Target: YcfA family protein, from Microgenomates group. MGKLSNIRTANAVKAFEEAGFVKISQVGSHIKMRRTTQESKVQTIIIPNHKTLKEGTLRNGILRPIFMTTKEFIDLLER
Starting antibody, heavy and light variable domains, each numbered sequentially along its chain: VH: QVQLQQPGSELVRPGASVKLSCKASGYSFENRKIHWVKQRPGQGLEWIGNIVAMVLQTNYNEKFKRKATLTVDTSSNTAYMELSSLTSEDSAVYFCTVKKFDYWGQGTSVTVSS VL: DVVMTQTPLSLPVSLGDQASISCRSSQSPLDSDGKDDRHWYLQKPGQSPKLLIYKRSKKDSGVPDRFSGSGSGTDFTLKISRVEAEDLGVYFCSQRNTYPMTFGGGTKLEIK

Backbone model:
């Protein structure tokens, strides 16, 4: 599972922006991002505003609830 | 391997519309942006806009907002750009690109001819 | 809009010459994480643009060692240490982090 280890939060935010998420607020130590699908379903993710994201938080707290696979997320990261 | 397939050319009449296609292999448009770029003969490159199929929003260069309409058919993994009210100024090569500008289709040459 | 100003517009060379192409961005090219948003593309005659250099100085896969990118502030430069025939074409710089995404006007590298 090294593919999701040591992901910088700024890079993850850019990856989600590539997937159509927009920052809607930053409250304390969290960044809230949102997108609306073609079926009018609203997806909201909450990203801890640390320098790096813990792999478990990213996988289970963010990617899984929006049905994004590890491969899909890695493909969104900038080189 | 990311490949973007575009038809080579389109000949169209002034005032008509044309719908250009961009079919991807090795890259899914569902969760990711696809961009369109215009190049007039012997000239530079202009970003037209982008779309992510899963979301209801697109981003357009203001210059093209009333000219171009971007859509995606996720079942065929094909992006489309419709250009309306064609004039000679729309004669250009139109590229689709992905991963911002990392991978490019071969472009479609649109010729608007009276 | 971020304006990318490229110079020269035409660069005639002999094979084996060093070539230098410049681009200036009207705004800072760094994102909030300090990463560079300056890129170079080559478009050979009859072809689509191909990525050469991304993030100021990183070479894309398969780009020959004779290509290098550098820059500071709002300026950046593409250098070719010894021009070969396959290097001829039009070079574009770009920024792709601020909408509308923009390109430089192009530099045609051609034989004298």
């Amino acid at each position: 599972m090294g593919k999701l280890s040591n992901i910088r939060t700024a890079n993850a935010v850019k990856a989600f922006e590539e997937a159509g998420f927009v920052k809607i607020s930053q409250v304390g130590s969290h960044i809230k991002m949102r997108r609306t699908t073609q079926e009018s379903k609203v997806q909201t993710i909450i990203i801890p505003n640390h320098k790096t994201l813990k792999e478990g938080t990213l996988r289970n707290g963010i990617l899984r609830p929006i049905f994004m696979t590890t491969k899909e997320f890695i493909d969104l990261l900038e080189r | 391997q990311v490949q973007l397939q575009q038809p080579g050319s389109e000949l169209v009449r002034p005032g008509a519309s044309v719908k250009l296609s961009c079919k991807a292999s090795g890259y899914s448009f569902e969760n990711r942006k696809i961009h369109w770029v215009k190049q007039r003969p012997g000239q530079g490159l202009e970003w037209i806009g982008n779309i992510v199929a899963m979301v209801l929003q697109t981003n357009y260069n203001e210059k093209f907002k009333r000219k171009a309409t971007l859509t995606v058919d996720t079942s065929s993994n094909t992006a489309y750009m419709e250009l309306s009210s064609l004039t000679s100024e729309d004669s250009a090569v139109y590229f689709c690109t992905v991963k911002k500008f990392d991978y490019w289709g071969q472009g479609t040459s649109v010729t608007v001819s009276s | 809009d971020v304006v990318m100003t490229q110079t020269p517009l035409s660069l005639p060379v002999s094979l084996g010459d060093q070539a230098s192409i410049s681009c200036r961005s009207s705004q800072s090219p760094l994102d909030s994480d300090g990463k560079d948003d300056r890129h170079w593309y080559l478009q050979k005659p009859g072809q689509s643009p191909k990525l050469l250099i991304y993030k100021r100085s990183k070479k894309d896969s398969g780009v020959p060692d004779r290509f290098s990118g550098s820059g500071s502030g709002t300026d950046f430069t593409l250098k070719i240490s010894r021009v070969e025939a396959e290097d001829l074409g039009v070079y574009f710089c770009s920024q792709r982090n601020t909408y509308p995404m923009t390109f430089g006007g192009g530099t045609k590298l051609e034989i004298k």
All structures and all effects on binding in these notes are computed by modelling the interface; none is measured.

The first candidate carries the heavy-chain mutation V55R, in CDR-H2. Once V55R is introduced, the antibody is predicted to become a much weaker binder than the parent sequence, here the starting antibody. In the parent, heavy V55 rests against target R35. The variant yields no pose that can be trusted, so R55 has no new contacts to read. A likely reason is charge: arginine brings a long, positive side chain to a spot beside the target's own positive R35. The parent sequence stays as it is.

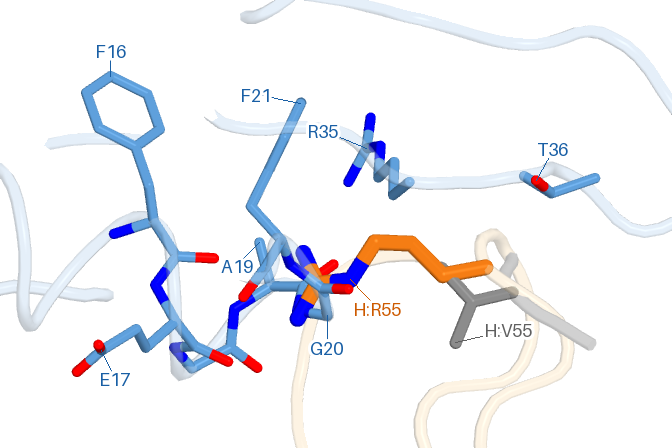
Heavy V55R laid onto the earlier design's pose, with the old side chain in gray, the new one in orange and target residues in blue, including E18, A19, R35 and T36. The close-ups each come from a single predicted structure, whose polar contacts are dashed; only those that persist from model to model count as bonds in the text.

The next candidate carries heavy A53L, also in CDR-H2. Log: mut=heavy A53L vs ref=the parent sequence -> equivalent, by prediction. Heavy A53 gives a hydrogen bond between its own backbone and target Q38. With L53 that bond is no longer seen, and only a faint contact with Q38 remains. Leucine adds greasy bulk but nothing that can pair with a polar glutamine, which may be why the larger side chain brings no expected gain. The contacts do not show what makes up for the missing bond. The mutation is not carried forward.

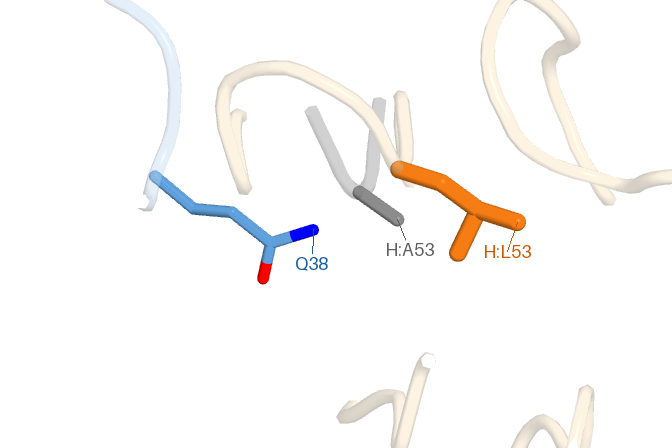
Heavy A53L beside target Q38.

Back at heavy position 55, the candidate is V55P. Due to V55P, the interaction is expected to be severely undermined. The parent's V55 lies against target R35; for P55 the model again settles on no reliable pose, so the replacement contacts are unknown. Proline is neither charged nor large, so neither property accounts for the loss. Its ring does stiffen the backbone, and this stretch of CDR-H2 may not tolerate that. The parent sequence is unchanged.

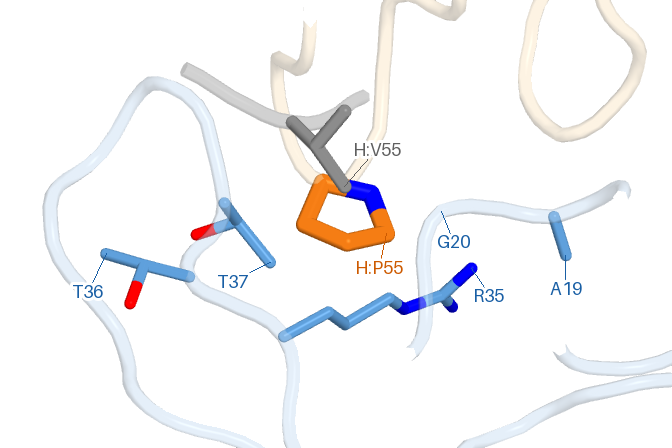
Heavy V55P laid onto the earlier design's pose, with target residues A19, G20, R35, T36 and T37.

The same position is now tested with heavy V55H. Once V55H is introduced, the antibody becomes a far weaker binder, according to the prediction. What is known to be at stake is the contact between heavy V55 and target R35. No dependable pose emerges for H55, so its own contacts cannot be described. Histidine is bulkier than valine and carries a polar aromatic ring, which probably suits this small site badly. The parent sequence still holds V55.

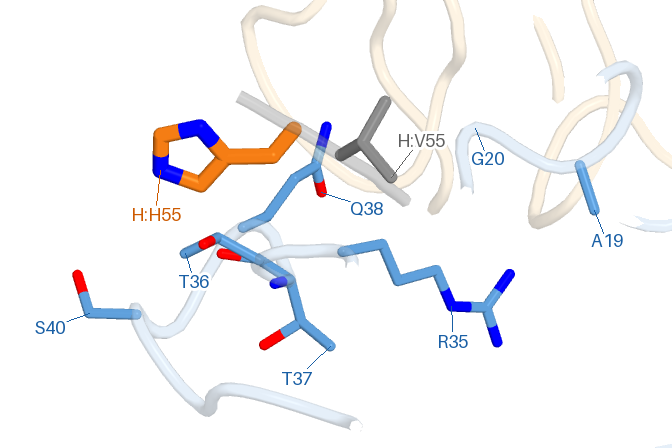
Heavy V55H near target residues A19, G20, R35, T36, T37, Q38 and S40.

The next candidate moves to CDR-H3 with heavy K99R. Log: mut=heavy K99R vs ref=the parent sequence -> better, by prediction. In the parent, heavy K99 makes only slight contact with target D75. R99 reaches further into the interface: its side chain hydrogen-bonds to the backbone of target D75 and L77. It also comes close to target R79, a positive charge like its own, which is a likely cost. Arginine can form several hydrogen bonds at once, and that probably outweighs the repulsion. K99R is carried forward, and the parent sequence now has R99.

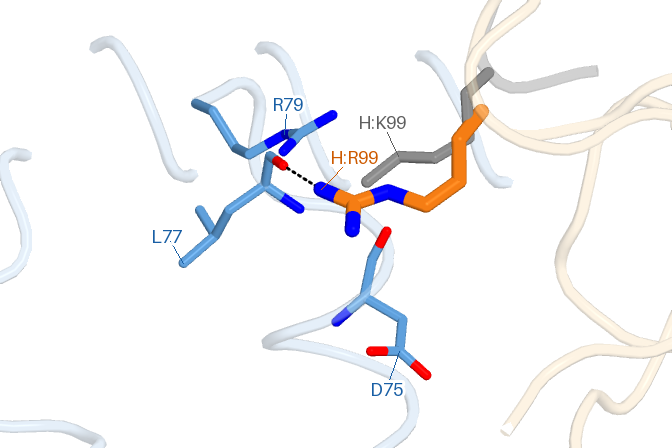
Heavy K99R with target residues D75, L77 and R79.

Heavy position 53 comes up again, this time as A53Q. Due to A53Q, the interaction is predicted to be undermined. In the current parent, heavy A53 has little contact with target Q38, whereas Q53 forms a hydrogen bond with it. Elsewhere, heavy N31 loses its hydrogen bond to target R35. Two close pairs of like charge also disappear, heavy E30 with target E72 and heavy R99 with target R79. On the light chain, D33 now sits against target A10, and K35 comes near the like-charged target R8. One hydrogen bond is gained and another lost, so the contacts alone do not settle why the balance is worse. The parent sequence keeps A53.

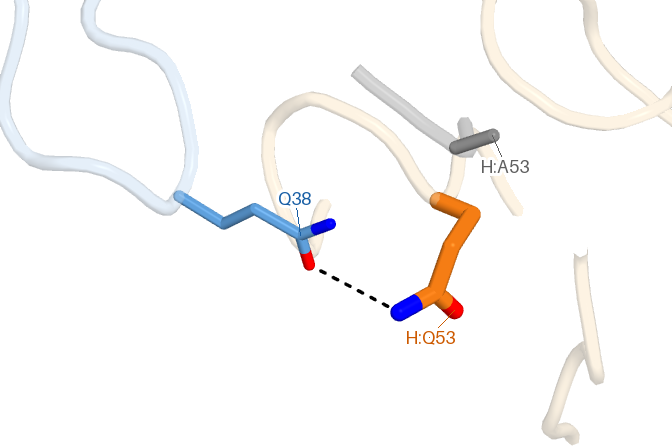
Heavy A53Q beside target Q38.

The next candidate is on the light chain, T98F in CDR-L3. Once T98F is introduced, the antibody is expected to be neither a tighter nor a weaker binder. Light T98 has no lasting contact with the target, and neither does F98. A large aromatic side chain can add little to binding where it finds no target surface to cover, which fits the flat result. The parent sequence keeps T98.

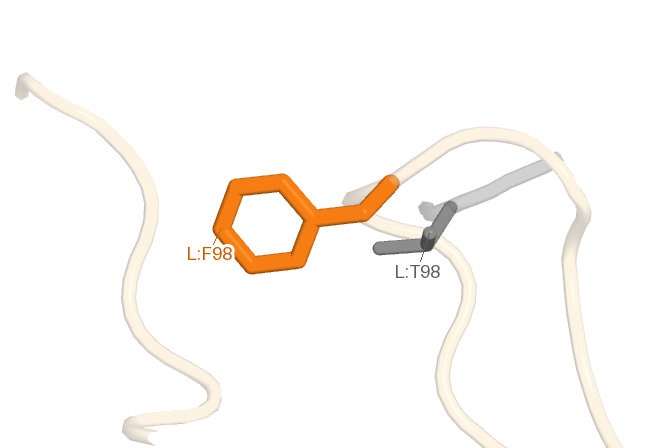
Light T98F, with no target residue close enough to be drawn.

Now heavy R99P, at the CDR-H3 position that K99R changed earlier. Log: mut=heavy R99P vs ref=the parent sequence -> worse, by prediction. Heavy R99 holds the backbone of target D75 and L77 through side-chain hydrogen bonds, while lying near the like-charged target R79. P99 keeps no steady contact with the target. It removes the awkward charge pair, but it also removes both hydrogen bonds, and proline's side chain has no polar group to replace them. That loss is the probable reason. R99 stays.

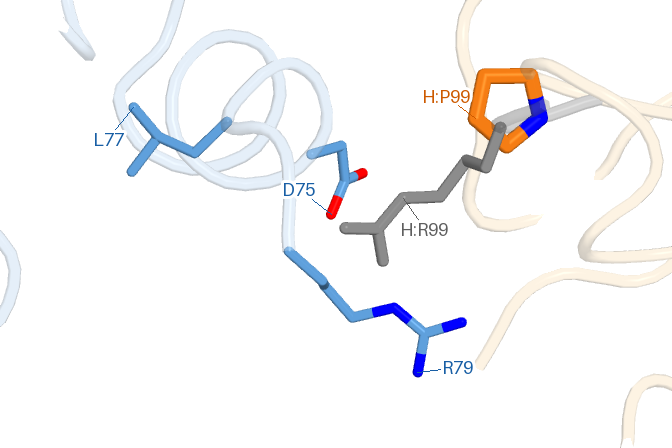
Heavy R99P with target residues D75, L77 and R79.

The next candidate is heavy M54I, in CDR-H2. Due to M54I, the interaction is predicted to be reinforced. Heavy M54 lies against target R35 and T37, and its backbone hydrogen-bonds with the backbone of target Q38. I54 does exactly the same, so the listed contacts do not explain the gain. Both side chains are nonpolar, but isoleucine is branched and less flexible than methionine, so it may lose less freedom when held at the interface. M54I is carried forward; the parent sequence now has I54 and R99.

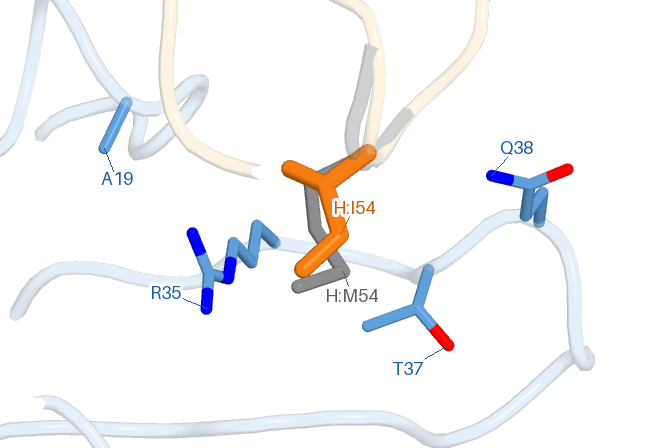
Heavy M54I with target residues A19, R35, T37 and Q38.

In CDR-H1, the candidate is heavy N31F. Once N31F is introduced, the antibody is predicted to become a much weaker binder. Heavy N31 hydrogen-bonds with target R35 and rests on target M68. F31 loses both contacts and leans on target E72 instead. Around it, heavy R32 no longer packs against E72, and light D37 comes close to target E78, negative beside negative. Phenylalanine's nonpolar ring cannot replace the hydrogen bond and is a poor partner for a charged glutamate, which probably accounts for much of the loss. The parent sequence keeps N31.

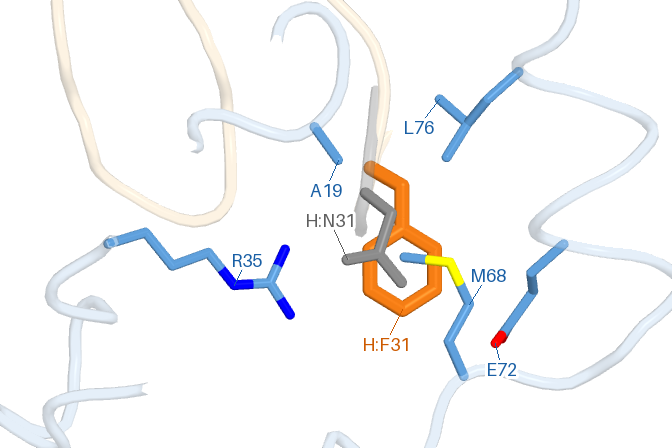
Heavy N31F with target residues A19, R35, M68, E72 and L76.

The light chain is tested again with D60E, in CDR-L2. Log: mut=light D60E vs ref=the parent sequence -> equivalent, by prediction. Light D60 forms a salt bridge with target R79, and E60 forms the same one. Glutamate has the same negative charge on a slightly longer side chain, so the pairing likely carries over. On the heavy chain, K100 loses its salt bridge with target E18, with no visible effect on the predicted outcome. The parent sequence keeps D60.

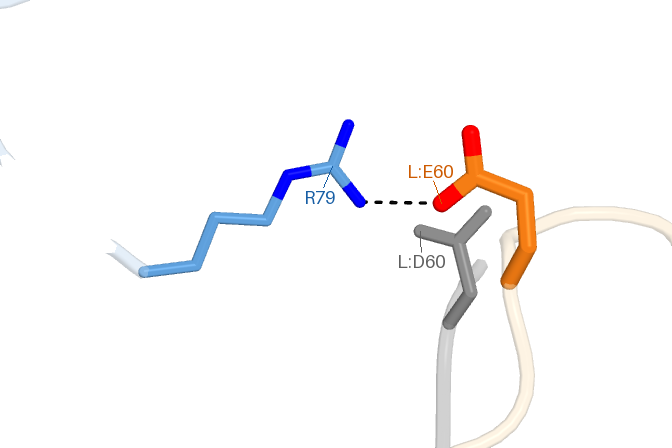
Light D60E beside target R79.

The next candidate is heavy R32Y, in CDR-H1. Due to R32Y, the interaction is expected to be severely undermined. Heavy R32 forms a salt bridge with target D75, hydrogen-bonds to the backbone of target E72, and packs on target E72 and L76. Y32 still covers E72, D75 and L76 and hydrogen-bonds with D75. Nearby, heavy A53 regains its backbone bond to target Q38, and heavy R99 forms a salt bridge with D75 but nears the like-charged target K71. Light K55 loses its hold on target R79. The bulky aromatic ring may fit poorly here and disturb the wider pose. The parent sequence keeps R32.

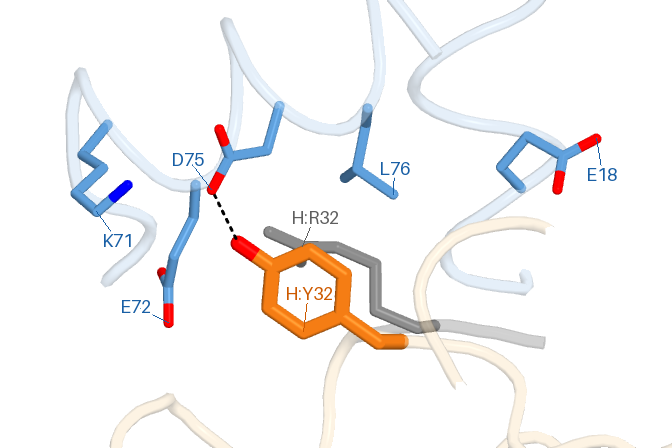
Heavy R32Y with target residues E18, K71, E72, D75 and L76.

Heavy position 55 returns with V55T. Once V55T is introduced, the antibody is predicted to become a tighter binder. Heavy V55 and its replacement T55 both rest on target R35. Elsewhere, heavy R32 gains a hydrogen bond to the backbone of target D75 but gives up its packing on target E72, and heavy A53 forms its backbone bond to target Q38. Threonine is close to valine in size and adds a polar hydroxyl, which may sit more easily beside a charged arginine. V55T is carried forward; the parent sequence now has I54, T55 and R99.

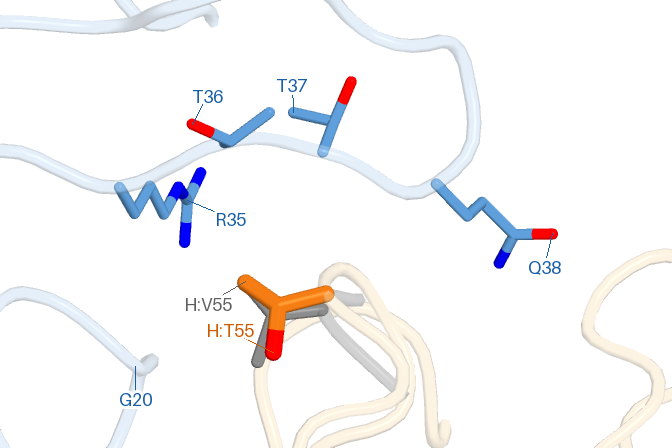
Heavy V55T with target residues G20, R35, T36, T37 and Q38.

In this new parent, the candidate is heavy R32G. Log: mut=heavy R32G vs ref=the parent sequence -> equivalent, by prediction. Heavy R32 hydrogen-bonds to the backbone of target D75 and packs on target L76; G32, with no side chain, only grazes L76. Heavy K100 also loses its salt bridge with target E18. In return, the backbone of heavy G26 hydrogen-bonds with target K71, and heavy S28 and N31 each hydrogen-bond with target E72. These new polar contacts may offset the losses. The parent sequence keeps R32.

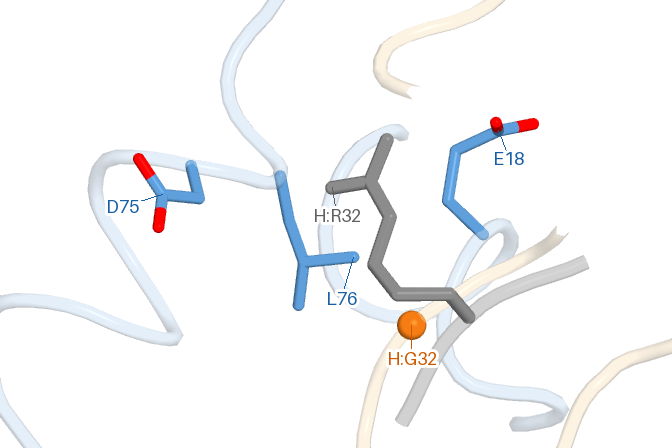
Heavy R32G with target residues E18, D75 and L76.

Heavy R32Y is tried again, now alongside T55. Due to R32Y, the interaction is once more predicted to be severely undermined. Y32 packs on target E72, D75 and L76 and hydrogen-bonds with D75, where R32 had bonded to D75's backbone and packed on L76. Heavy S28 and N31 gain hydrogen bonds with E72, S28 also packs on it, and heavy E30 moves away from that like charge. Against this, heavy R99 loses its bond to the D75 backbone, and heavy K100 its salt bridge with target E78. Glycine gives up the arginine too without an expected penalty, so the tyrosine's bulk is the likelier problem. R32 stays.

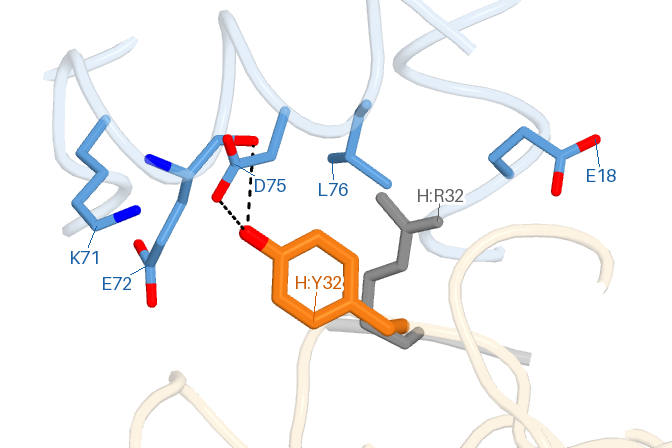
Heavy R32Y in the parent carrying T55, with target residues E18, K71, E72, D75 and L76.

The next candidate is heavy K33R, in CDR-H1. Once K33R is introduced, the antibody is predicted to be neither a tighter nor a weaker binder. Heavy K33 packs on target E18. R33 forms a salt bridge with E18 and hydrogen-bonds to the backbone of target E17, while heavy N31 gains a hydrogen bond with target E72. The contacts look richer, yet they do not explain the absence of a gain. Both side chains are positive, so the basic match to E18 may already be in place with lysine. The parent sequence keeps K33.

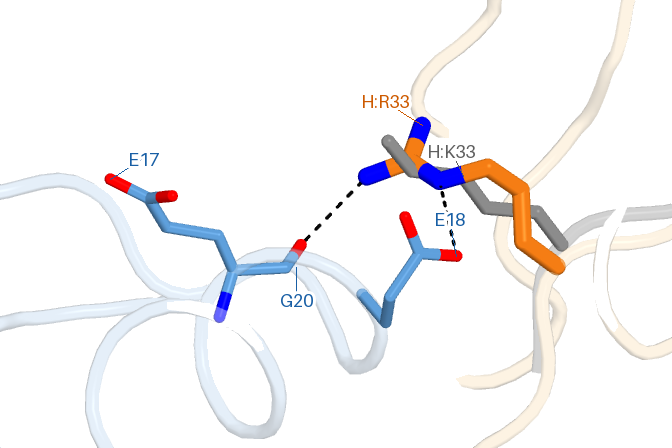
Heavy K33R with target residues E17, E18 and G20.

The best design is therefore the starting antibody with heavy K99R, M54I and V55T, and it is predicted to bind far better than the start. Its full sequence: VH: QVQLQQPGSELVRPGASVKLSCKASGYSFENRKIHWVKQRPGQGLEWIGNIVAITLQTNYNEKFKRKATLTVDTSSNTAYMELSSLTSEDSAVYFCTVRKFDYWGQGTSVTVSS VL: DVVMTQTPLSLPVSLGDQASISCRSSQSPLDSDGKDDRHWYLQKPGQSPKLLIYKRSKKDSGVPDRFSGSGSGTDFTLKISRVEAEDLGVYFCSQRNTYPMTFGGGTKLEIK

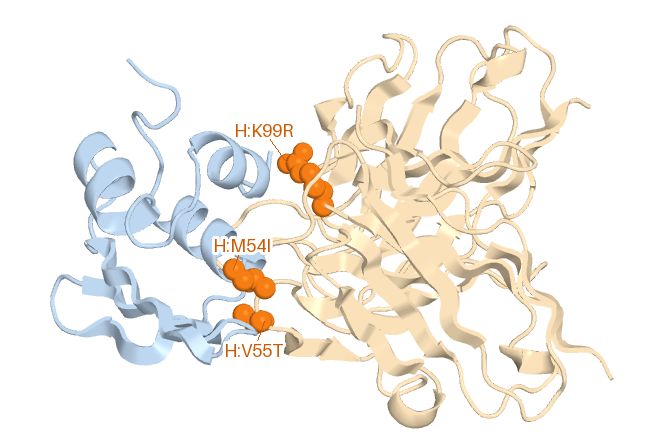
The whole final complex, with the target in pale blue, the antibody in pale orange and the side chains that differ from the start as orange spheres.

What this target wants from a binder, as far as the predictions go, is a close fit along the strand R35 to T37 and the following Q38, with charged and polar partners around its helices and C-terminal end. At heavy 55, beside target R35, they favor a small, branched side chain, threonine over valine; arginine, histidine and proline are all best avoided. At heavy 54 they favor a nonpolar side chain, isoleucine over methionine. Heavy 53 gains nothing from leucine and loses with glutamine, so small alanine remains a sound choice.

Heavy 99 favors arginine, which can hold the backbone of target D75 and L77 despite the nearby R79; lysine does less and proline gives up the gain. Heavy 31 favors a polar asparagine over phenylalanine. At heavy 32, arginine and glycine come out alike while tyrosine fails twice, so the clearer lesson is to avoid that bulky ring rather than to insist on a charge. Heavy 33 accepts either lysine or arginine near target E18.

On the light chain, an acidic residue at position 60 suits target R79, with aspartate and glutamate equivalent. Light 98 lies away from the target, so changes there offer little. Heavy K100 and D102 and light D31 also form salt bridges in the final model, with target E18 and E78, R79 and K14 in turn, but none of these three was varied, so their importance remains an inference.